The target is a bacterial phage tail assembly protein: MEPIVITLKHPIEIGDEKVEKLTIKRRATAKDLRCMDQEKGEIAKSAALLARLAEVPVSWVDQMDAADFTVAAEVVGSFLS

The starting antibody Fv, numbered sequentially along each chain: VH: EVKLLESGPGLVQPSQTLSLTCTVSGFFLFLSIVSWVRQPPGKGLEWIAAIQAIGRTRYNSALKSRLSINRDTSKSQVFLKMNSLQTEDTAIYFCTRLNRLRNTPYWGPGTMVTVSS VL: DIQMTQSPPSLSASLGDKVTITCQASQDVGKQLAWYQQKPGKAPRQLIRYGSSLNLGTPSRFSGSGSGRDFSFSISNVASEDIASYYCLQLDSLFTFGAGTKLEIK

Predicted structure:
Amino acid sequence: MEPIVITLKHPIEIGDEKVEKLTIKRRATAKDLRCMDQEKGEIAKSAALLARLAEVPVSWVDQMDAADFTVAAEVVGSFLS
Amino acid sequence: EVKLLESGPGLVQPSQTLSLTCTVSGFFLFLSIVSWVRQPPGKGLEWIAAIQAIGRTRYNSALKSRLSINRDTSKSQVFLKMNSLQTEDTAIYFCTRLNRLRNTPYWGPGTMVTVSS
Amino acid sequence: DIQMTQSPPSLSASLGDKVTITCQASQDVGKQLAWYQQKPGKAPRQLIRYGSSLNLGTPSRFSGSGSGRDFSFSISNVASEDIASYYCLQLDSLFTFGAGTKLEIK
Repeated sequence: MEPIVITLKHPIEIGDEKVEKLTIKRRATAKDLRCMDQEKGEIAKSAALLARLAEVPVSWVDQMDAADFTVAAEVVGSFLS
Repeated sequence: EVKLLESGPGLVQPSQTLSLTCTVSGFFLFLSIVSWVRQPPGKGLEWIAAIQAIGRTRYNSALKSRLSINRDTSKSQVFLKMNSLQTEDTAIYFCTRLNRLRNTPYWGPGTMVTVSS
Repeated sequence: DIQMTQSPPSLSASLGDKVTITCQASQDVGKQLAWYQQKPGKAPRQLIRYGSSLNLGTPSRFSGSGSGRDFSFSISNVASEDIASYYCLQLDSLFTFGAGTKLEIK
């Protein structure tokens, strides 16, 4: 599967670095989907799945601008169907 | 299998409010963008509204004052309301998963709405 | 909202011809442009994404090109099944369809 790069319009800052993109390189498995079962609410479920597929900590996703998060969630949704 | 199916009133009178429902299956609504697109008889396609992942709503600016889109993800439904109908609002209304991403867009078959006194 | 100017509004072609349809955006949309085919009584079908990338199942005689504000769509070797209306769609800022091009085969 070809990777999808999500370029952030509002980079997040981790330490002295800017994170300007997230990359999703793989399709979700049933195990990946189960990460959402522990979350209450659609935003929390979306954040957990995004963090897992992008292979970043949830704390990075929590810092994202809401518009960037919306685009990223839709990218994640595209890998599920 | 991804499916979208529109339902609506068919015939409505001017000045009334249109209510349309799109019932979806085969994808997670809370991670998707779903749009309404209309087509007056013999005319082109016009995008009118969308509800994005996390529930953010977007509207065609020319129609925004008359439109409201919302959803119930637990029922897999997206709803459109349009106030103050006029005869020019007569069209086929499509529900569609339009997005800027790699997935194939999917369209419902459309529902005809006639605005006539 | 972004305006899309699509031309021509209609085309008449013979079988085997090459036809070209254009769309111009009111502002730079990068490659966020798709082309749709709609046959009478049917929902639209997306043929091309990202300006030039053919969707799965799109015959290779269809092509798209352009970026920024100016985009072209072509059908080489026009066949009878190509009778349809064709629309561009910008997806960069909200969504805007072009006015459409009706293709007829004589």

All structures and changes in binding described here are computed, not measured.

## Round 1

Are heavy-chain p.Phe30Tyr and p.Arg102Tyr together beneficial, detrimental or neutral?

Neutral, by prediction. In CDR-H1, Tyr30 rests against target Met36, Glu42 and Lys45 just as Phe30 does, suggesting room for a hydroxyl on the ring. In CDR-H3, Tyr102 gives up the arginine's contact with target Ile4. Neither mutation is kept.

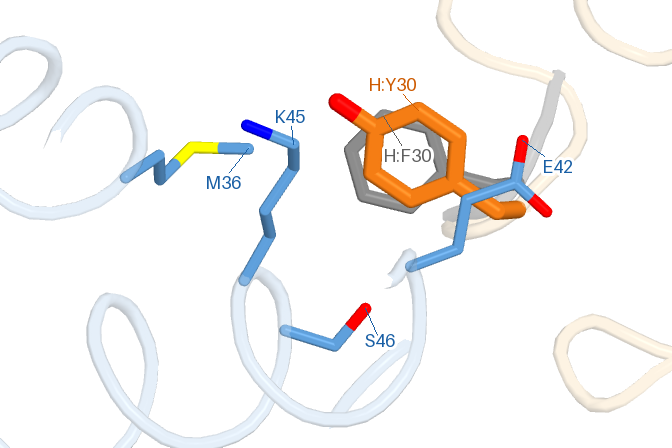
Heavy-chain p.Phe30Tyr beside target Met36, Glu42, Lys45 and Ser46, with the old side chain gray, the new one orange and the target's residues blue. In every panel, a dashed line is a polar contact in that particular model; the discussion ignores those that don't recur across predictions.

## Round 2

Will the target be bound less tightly after heavy-chain p.Phe30Leu and p.Leu101Gly?

Yes, far less tightly, the model predicts. The pair removes the ring lying against target Met36, Glu42 and Lys45, along with the CDR-H3 side chain touching target Val75. The complex can no longer be modelled with confidence, and this round alone cannot divide the blame.

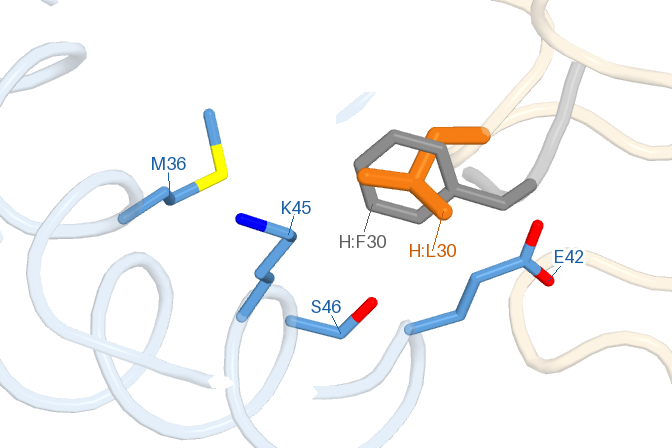
Heavy-chain p.Phe30Leu with target Met36, Glu42, Lys45 and Ser46.

## Round 3

If we make heavy-chain p.Leu101Thr, do we lose affinity?

No, predicted affinity holds about level. Threonine is smaller and more polar than leucine but still meets target Val75, perhaps through its methyl group. The parent sequence stays as it is.

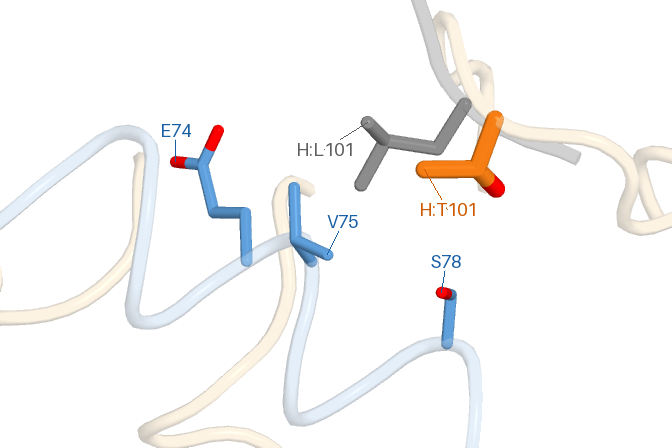
Heavy-chain p.Leu101Thr with target Glu74, Val75 and Ser78.

## Round 4

How would you class heavy-chain p.Leu101Met: beneficial, detrimental or neutral?

The prediction is neutral. Flexible methionine preserves the contact with target Val75, and heavy-chain Ile33 settles against target Glu74. Position 101 seems to accept several side-chain shapes, but leucine stays.

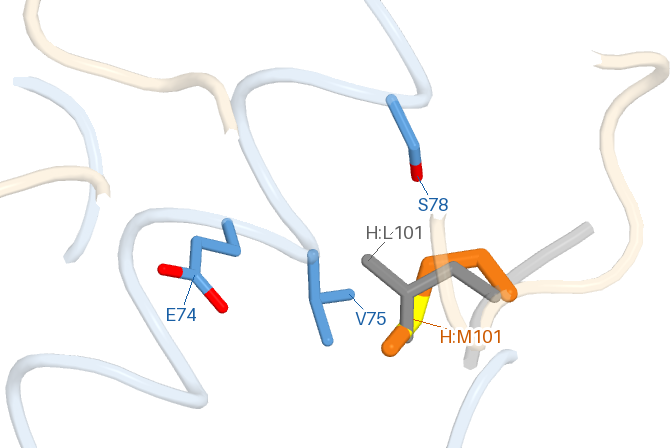
Heavy-chain p.Leu101Met with target Glu74, Val75 and Ser78.

## Round 5

Does heavy-chain p.Ala53Leu loosen the hold on the target?

Yes, modelled binding is weaker. Ala53 in CDR-H2 lies against target Glu74 and hydrogen-bonds to it through its own backbone. Leucine yields no reliable placement of the antibody. Such a close approach probably leaves little room for a larger side chain, and alanine is retained.

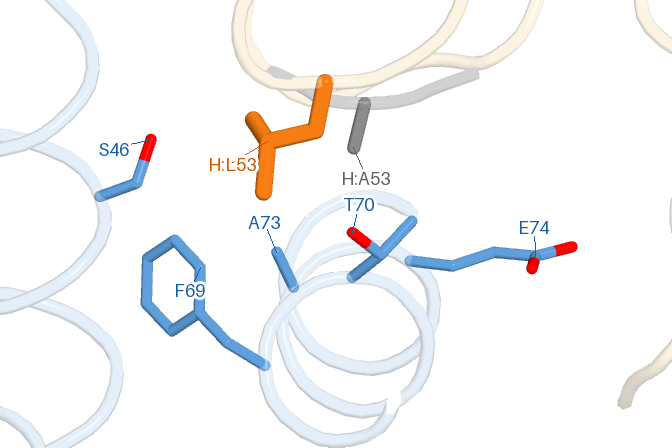
Heavy-chain p.Ala53Leu with target Ser46, Phe69, Thr70, Ala73 and Glu74.

## Round 6

Do we lose affinity with heavy-chain p.Phe30Leu alone?

Yes, predicted affinity falls, and the binding arrangement again becomes uncertain. Leucine is hydrophobic too, but may lack the broad face that a ring offers target Met36, Glu42 and Lys45. The loss is smaller than in round 2, implying that Gly101 adds to the damage there. Phe30 stays.

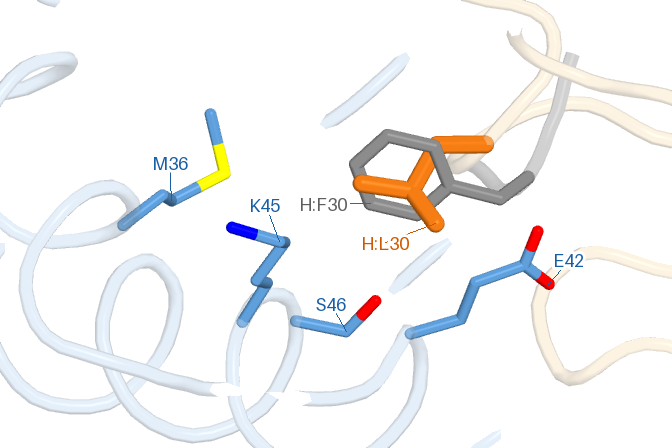
Heavy-chain p.Phe30Leu with target Met36, Glu42, Lys45 and Ser46.

## Round 7

Is heavy-chain p.Ile33Leu beneficial, detrimental or neutral?

Beneficial, according to the prediction. Ile33 in CDR-H1 only grazes target Glu74, whereas leucine sits against it. Heavy-chain Asn99 also gains a hydrogen bond to that glutamate's backbone, while heavy-chain Asn103 leaves target Ser78. Moving the side-chain branch one carbon outward may improve the fit. Leu33 joins the parent sequence.

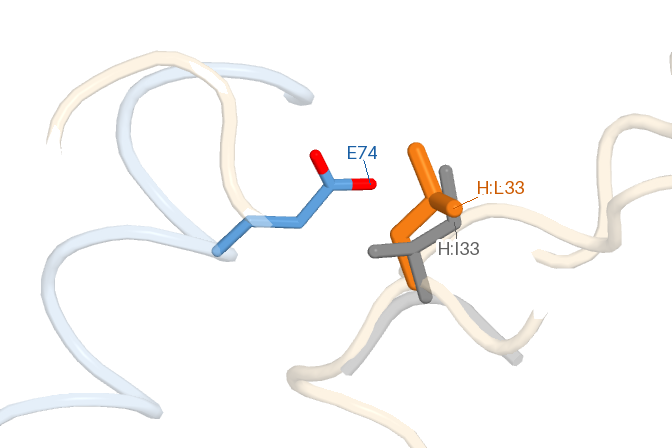
Heavy-chain p.Ile33Leu with target Glu74.

## Round 8

Will binding be less tight after heavy-chain p.Gln52Asp and light-chain p.Ser53Thr?

No, it is predicted to be tighter. Asp52 in CDR-H2 keeps the glutamine's contact with target Thr70 but brings a negative charge near target Glu74, normally an unfavorable pairing. Light-chain position 53, in CDR-L2, makes no lasting contact before or after. The contacts do not explain the gain, and neither mutation can be credited alone. Both are carried forward.

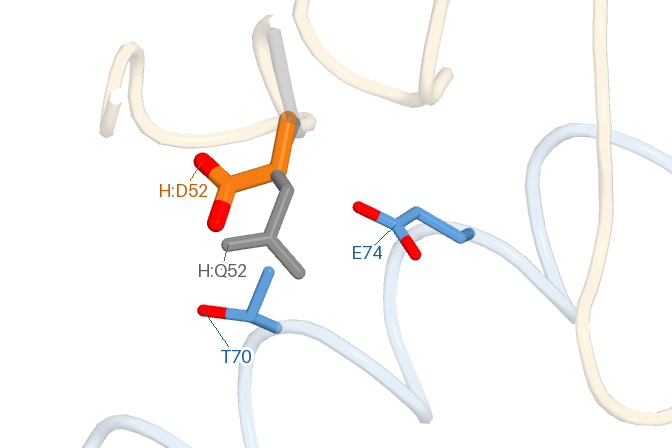
Heavy-chain p.Gln52Asp with target Thr70 and Glu74.

## Round 9

If we make heavy-chain p.Phe30Asn, does affinity suffer?

Yes, computed affinity drops. Asparagine still touches target Glu42 and hydrogen-bonds to target Ser46 through both backbone and side chain, but it abandons target Met36 and Lys45. Heavy-chain Arg102 also loses target Ile4. In this parent sequence, the polar bonds apparently do not repay the lost packing, so the mutation is dropped.

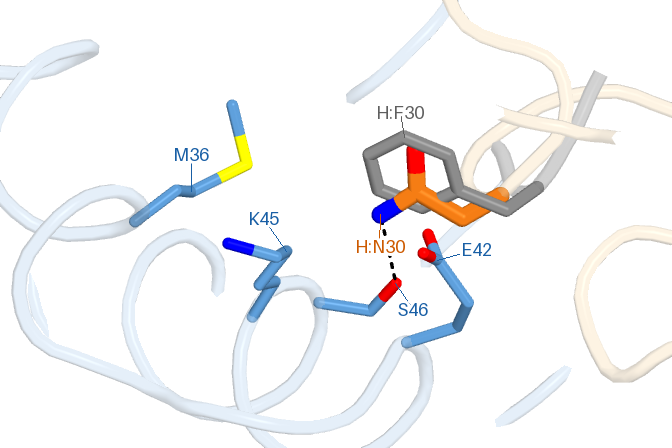
Heavy-chain p.Phe30Asn with target Met36, Glu42, Lys45 and Ser46.

## Round 10

Which describes heavy-chain p.Leu33Phe: beneficial, detrimental or neutral?

Detrimental, in the model. Leu33 only brushes target Glu74 in the current parent sequence, and phenylalanine presses against it more fully. More contact is evidently not enough, and a rigid ring may be too bulky here. Leucine remains.

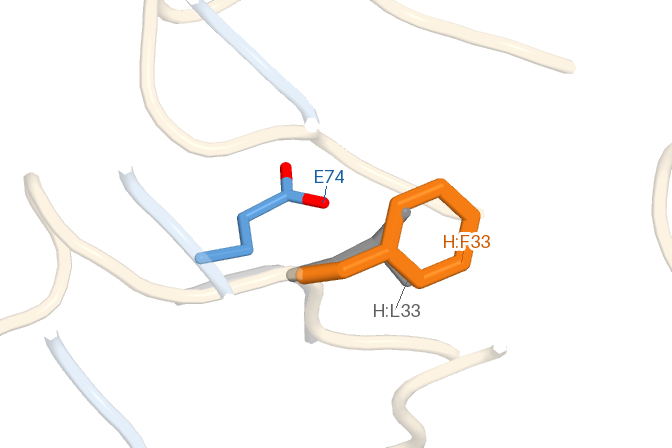
Heavy-chain p.Leu33Phe with target Glu74.

## Round 11

Is the target held less tightly after heavy-chain p.Phe30Gln and p.Ser32Arg?

Yes, predicted binding is much weaker. Glutamine replaces the ring facing target Met36, Glu42 and Lys45, while a long arginine replaces a CDR-H1 serine that just reaches target Glu74. Opposite charges might seem promising, but no dependable complex emerges. Lost packing, crowding or both could be responsible, and the pair is discarded.

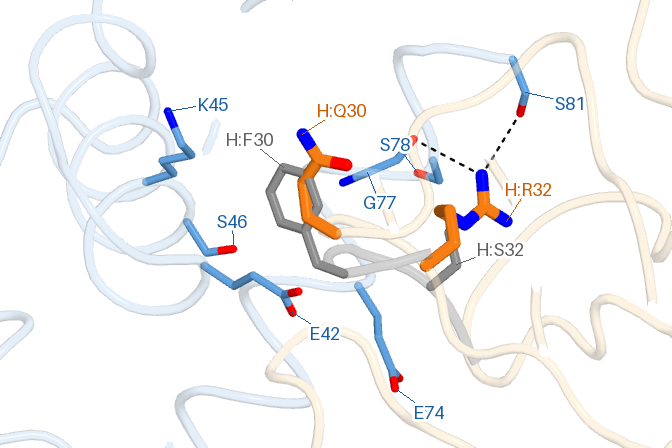
Heavy-chain p.Phe30Gln and p.Ser32Arg with target Glu42, Lys45, Ser46, Glu74, Gly77, Ser78 and Ser81.

## Round 12

Does heavy-chain p.Tyr106Phe cost us affinity?

No, modelled affinity is about the same. Neither ring makes sustained contact with the target from this CDR-H3 position, which may be why the hydroxyl is dispensable. The parent sequence keeps tyrosine.

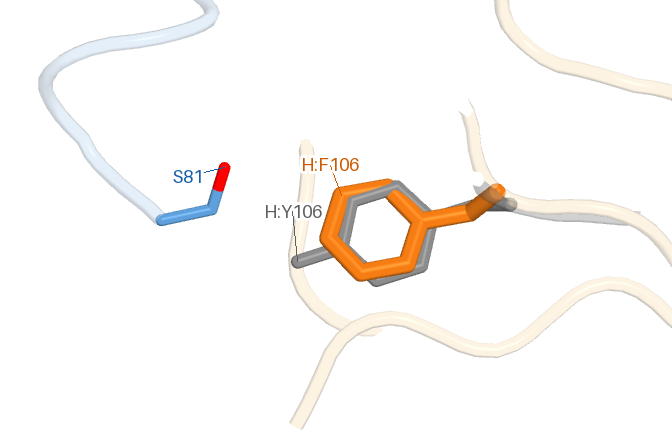
Heavy-chain p.Tyr106Phe with target Ser81.

## Round 13

Would you call heavy-chain p.Ala53Ser beneficial, detrimental or neutral?

It is predicted to be detrimental. Serine preserves alanine's packing and backbone hydrogen bond with target Glu74, and adds a side-chain bond to the same residue. However, neighboring heavy-chain Ile54 loses target Thr70. Even a small addition may displace this closely fitted loop, so Ala53 stays.

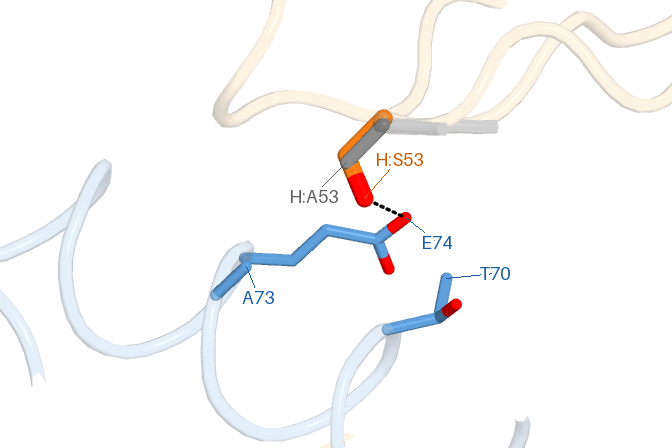
Heavy-chain p.Ala53Ser with target Thr70, Ala73 and Glu74.

## Round 14

Will the target be bound less tightly after heavy-chain p.Asp52Lys and p.Ala53Thr?

Yes, much less tightly, by computation. Lysine removes the like-charge pairing, yet only skims target Thr70 and Glu74. Thr53 touches target Ala73 and Glu74 and hydrogen-bonds to the backbone of target Thr70, but alanine's backbone bond to Glu74 is gone.

Elsewhere, heavy-chain Ile54 trades target Thr70 for Ile43, heavy-chain Arg71 gains a salt bridge to target Glu42, and heavy-chain Arg102 loses target Phe79. This suggests that CDR-H2 has shifted, though either mutation could be the cause. Neither is kept.

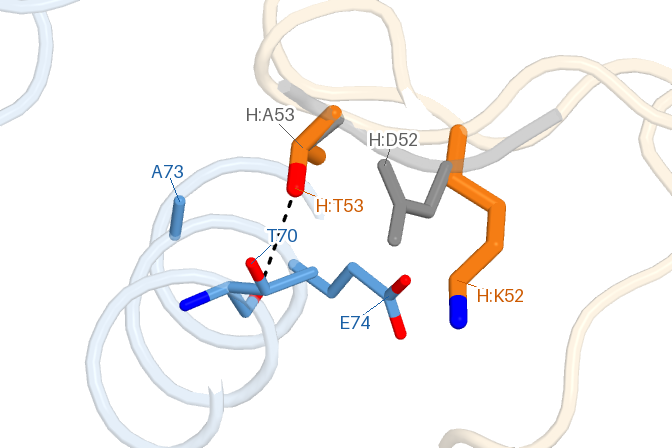
Heavy-chain p.Ala53Thr and p.Asp52Lys with target Thr70, Ala73 and Glu74.

## Round 15

If we combine heavy-chain p.Phe30Asn and p.Tyr106Phe, do we lose affinity?

Yes, expected affinity declines. Asn30 again exchanges contact with target Met36 and Lys45 for hydrogen bonds to target Ser46. Phe106 stays clear of the target, and heavy-chain Arg102 lets go of target Phe79. Rounds 9 and 12 point to Asn30 as the likely cause. The parent sequence is unchanged.

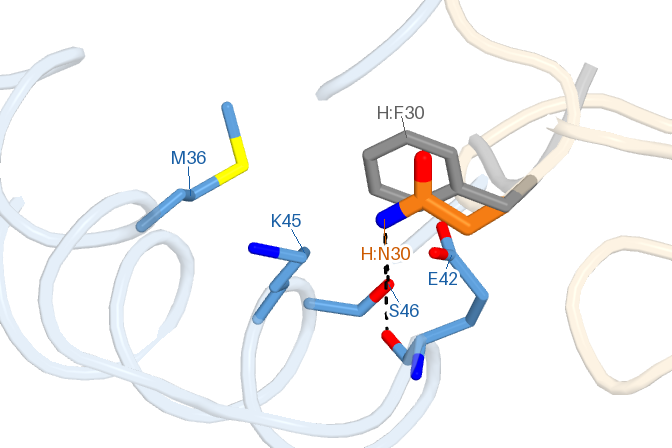
Heavy-chain p.Phe30Asn with target Met36, Glu42, Lys45 and Ser46.

## Round 16

Are heavy-chain p.Phe30Asn and p.Pro105Leu together beneficial, detrimental or neutral?

Strongly beneficial, the model predicts. Asn30 makes its familiar contacts with target Glu42 and Ser46, and position 105 in CDR-H3 has no stable contact as either proline or leucine. The differences lie elsewhere. Heavy-chain Val2 now touches target Ser81, heavy-chain Gly26 forms a backbone hydrogen bond to that serine, and heavy-chain Leu31 reaches target Val76. Meanwhile, heavy-chain Asn99 loses its bond to the backbone of target Glu74, and heavy-chain Arg102 releases target Ile4 and Ser78.

Only Leu105 separates this design from round 9, so it makes the difference when Asn30 is present. Removing proline's backbone constraint may let CDR-H3 settle differently. Whether Leu105 would help alongside Phe30 is untested. Both mutations enter the parent sequence.

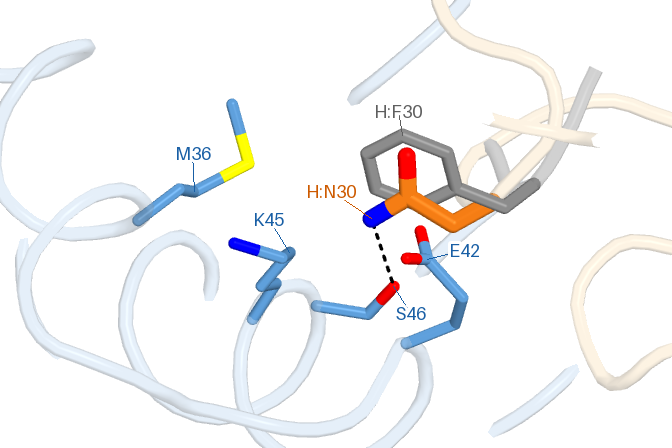
Heavy-chain p.Phe30Asn with target Met36, Glu42, Lys45 and Ser46.

## Round 17

Does binding become less tight after heavy-chain p.Phe27Gln and p.Leu101Gly?

Yes, a large loss is predicted. Phe27 in CDR-H1 hardly meets target Ser81, whereas glutamine hydrogen-bonds to it and to the backbone of target Gly77. Leu101 by now covers target Ile4, Val75, Ser78 and Phe79, and glycine offers only a backbone bond to Ser78.

Heavy-chain Leu31 gains target Leu80 and heavy-chain Asn99 bonds to target Ser78, but heavy-chain Val2 and Gly26 lose target Ser81, and heavy-chain Arg97 loses its bond to target Gly77. Uncovering a largely hydrophobic patch is a plausible cause, although the two mutations are not separated. Both are set aside.

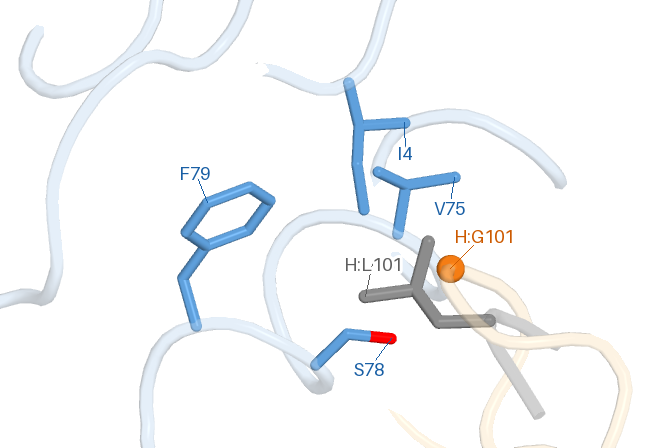
Heavy-chain p.Leu101Gly with target Ile4, Val75, Ser78 and Phe79.

## What this target wants

The best design comes from round 16 and is predicted to bind far better than the start. It carries heavy-chain p.Phe30Asn, p.Ile33Leu, p.Gln52Asp and p.Pro105Leu, plus light-chain p.Ser53Thr.

Its sequence is: VH: EVKLLESGPGLVQPSQTLSLTCTVSGFFLNLSLVSWVRQPPGKGLEWIAAIDAIGRTRYNSALKSRLSINRDTSKSQVFLKMNSLQTEDTAIYFCTRLNRLRNTLYWGPGTMVTVSS VL: DIQMTQSPPSLSASLGDKVTITCQASQDVGKQLAWYQQKPGKAPRQLIRYGSTLNLGTPSRFSGSGSGRDFSFSISNVASEDIASYYCLQLDSLFTFGAGTKLEIK

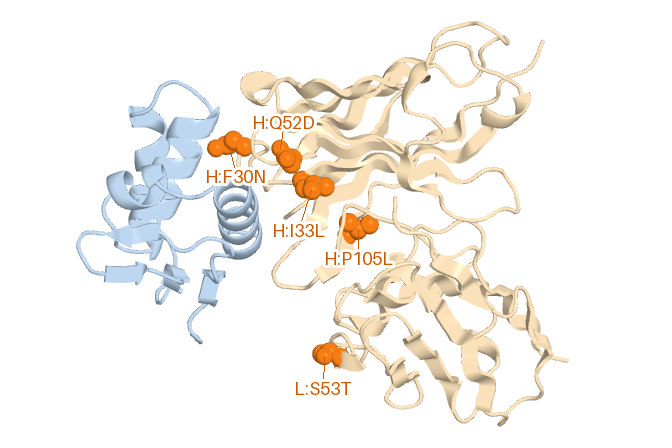
The whole final complex, with the target pale blue, the binder pale orange and side chains that differ from the start as orange spheres.

The confidently modelled interface belongs to the heavy chain and centers on the target's helical stretch from Phe69 to Leu80. The predictions favor hydrophobic cover from heavy-chain Phe28 on target Met36 and Leu80, Leu31 on target Ala73, Val76 and Gly77, Ile54 on target Phe69 and Thr70, and Leu101 on target Ile4, Val75 and Phe79. Of these heavy-chain positions, only 101 is varied, accepting threonine or methionine in the starting design.

Around target Glu74, they favor alanine at heavy-chain 53 and leucine at heavy-chain 33, with heavy-chain Arg100 supplying a salt bridge and Asp52 accommodated despite its charge. Hydrogen bonds from heavy-chain Thr73, Arg97 and Gly26 reach target Glu42, Gly77 and Ser81, respectively. Heavy-chain position 30 does well with an aromatic ring, or with asparagine bonded to target Ser46 when Leu105 accompanies it.

In the heavy chain, the predictions argue against enlarging Ala53, placing phenylalanine at 33 or leucine at 30, and probably against glycine at 101. They also discourage giving up close packing merely to gain a hydrogen bond.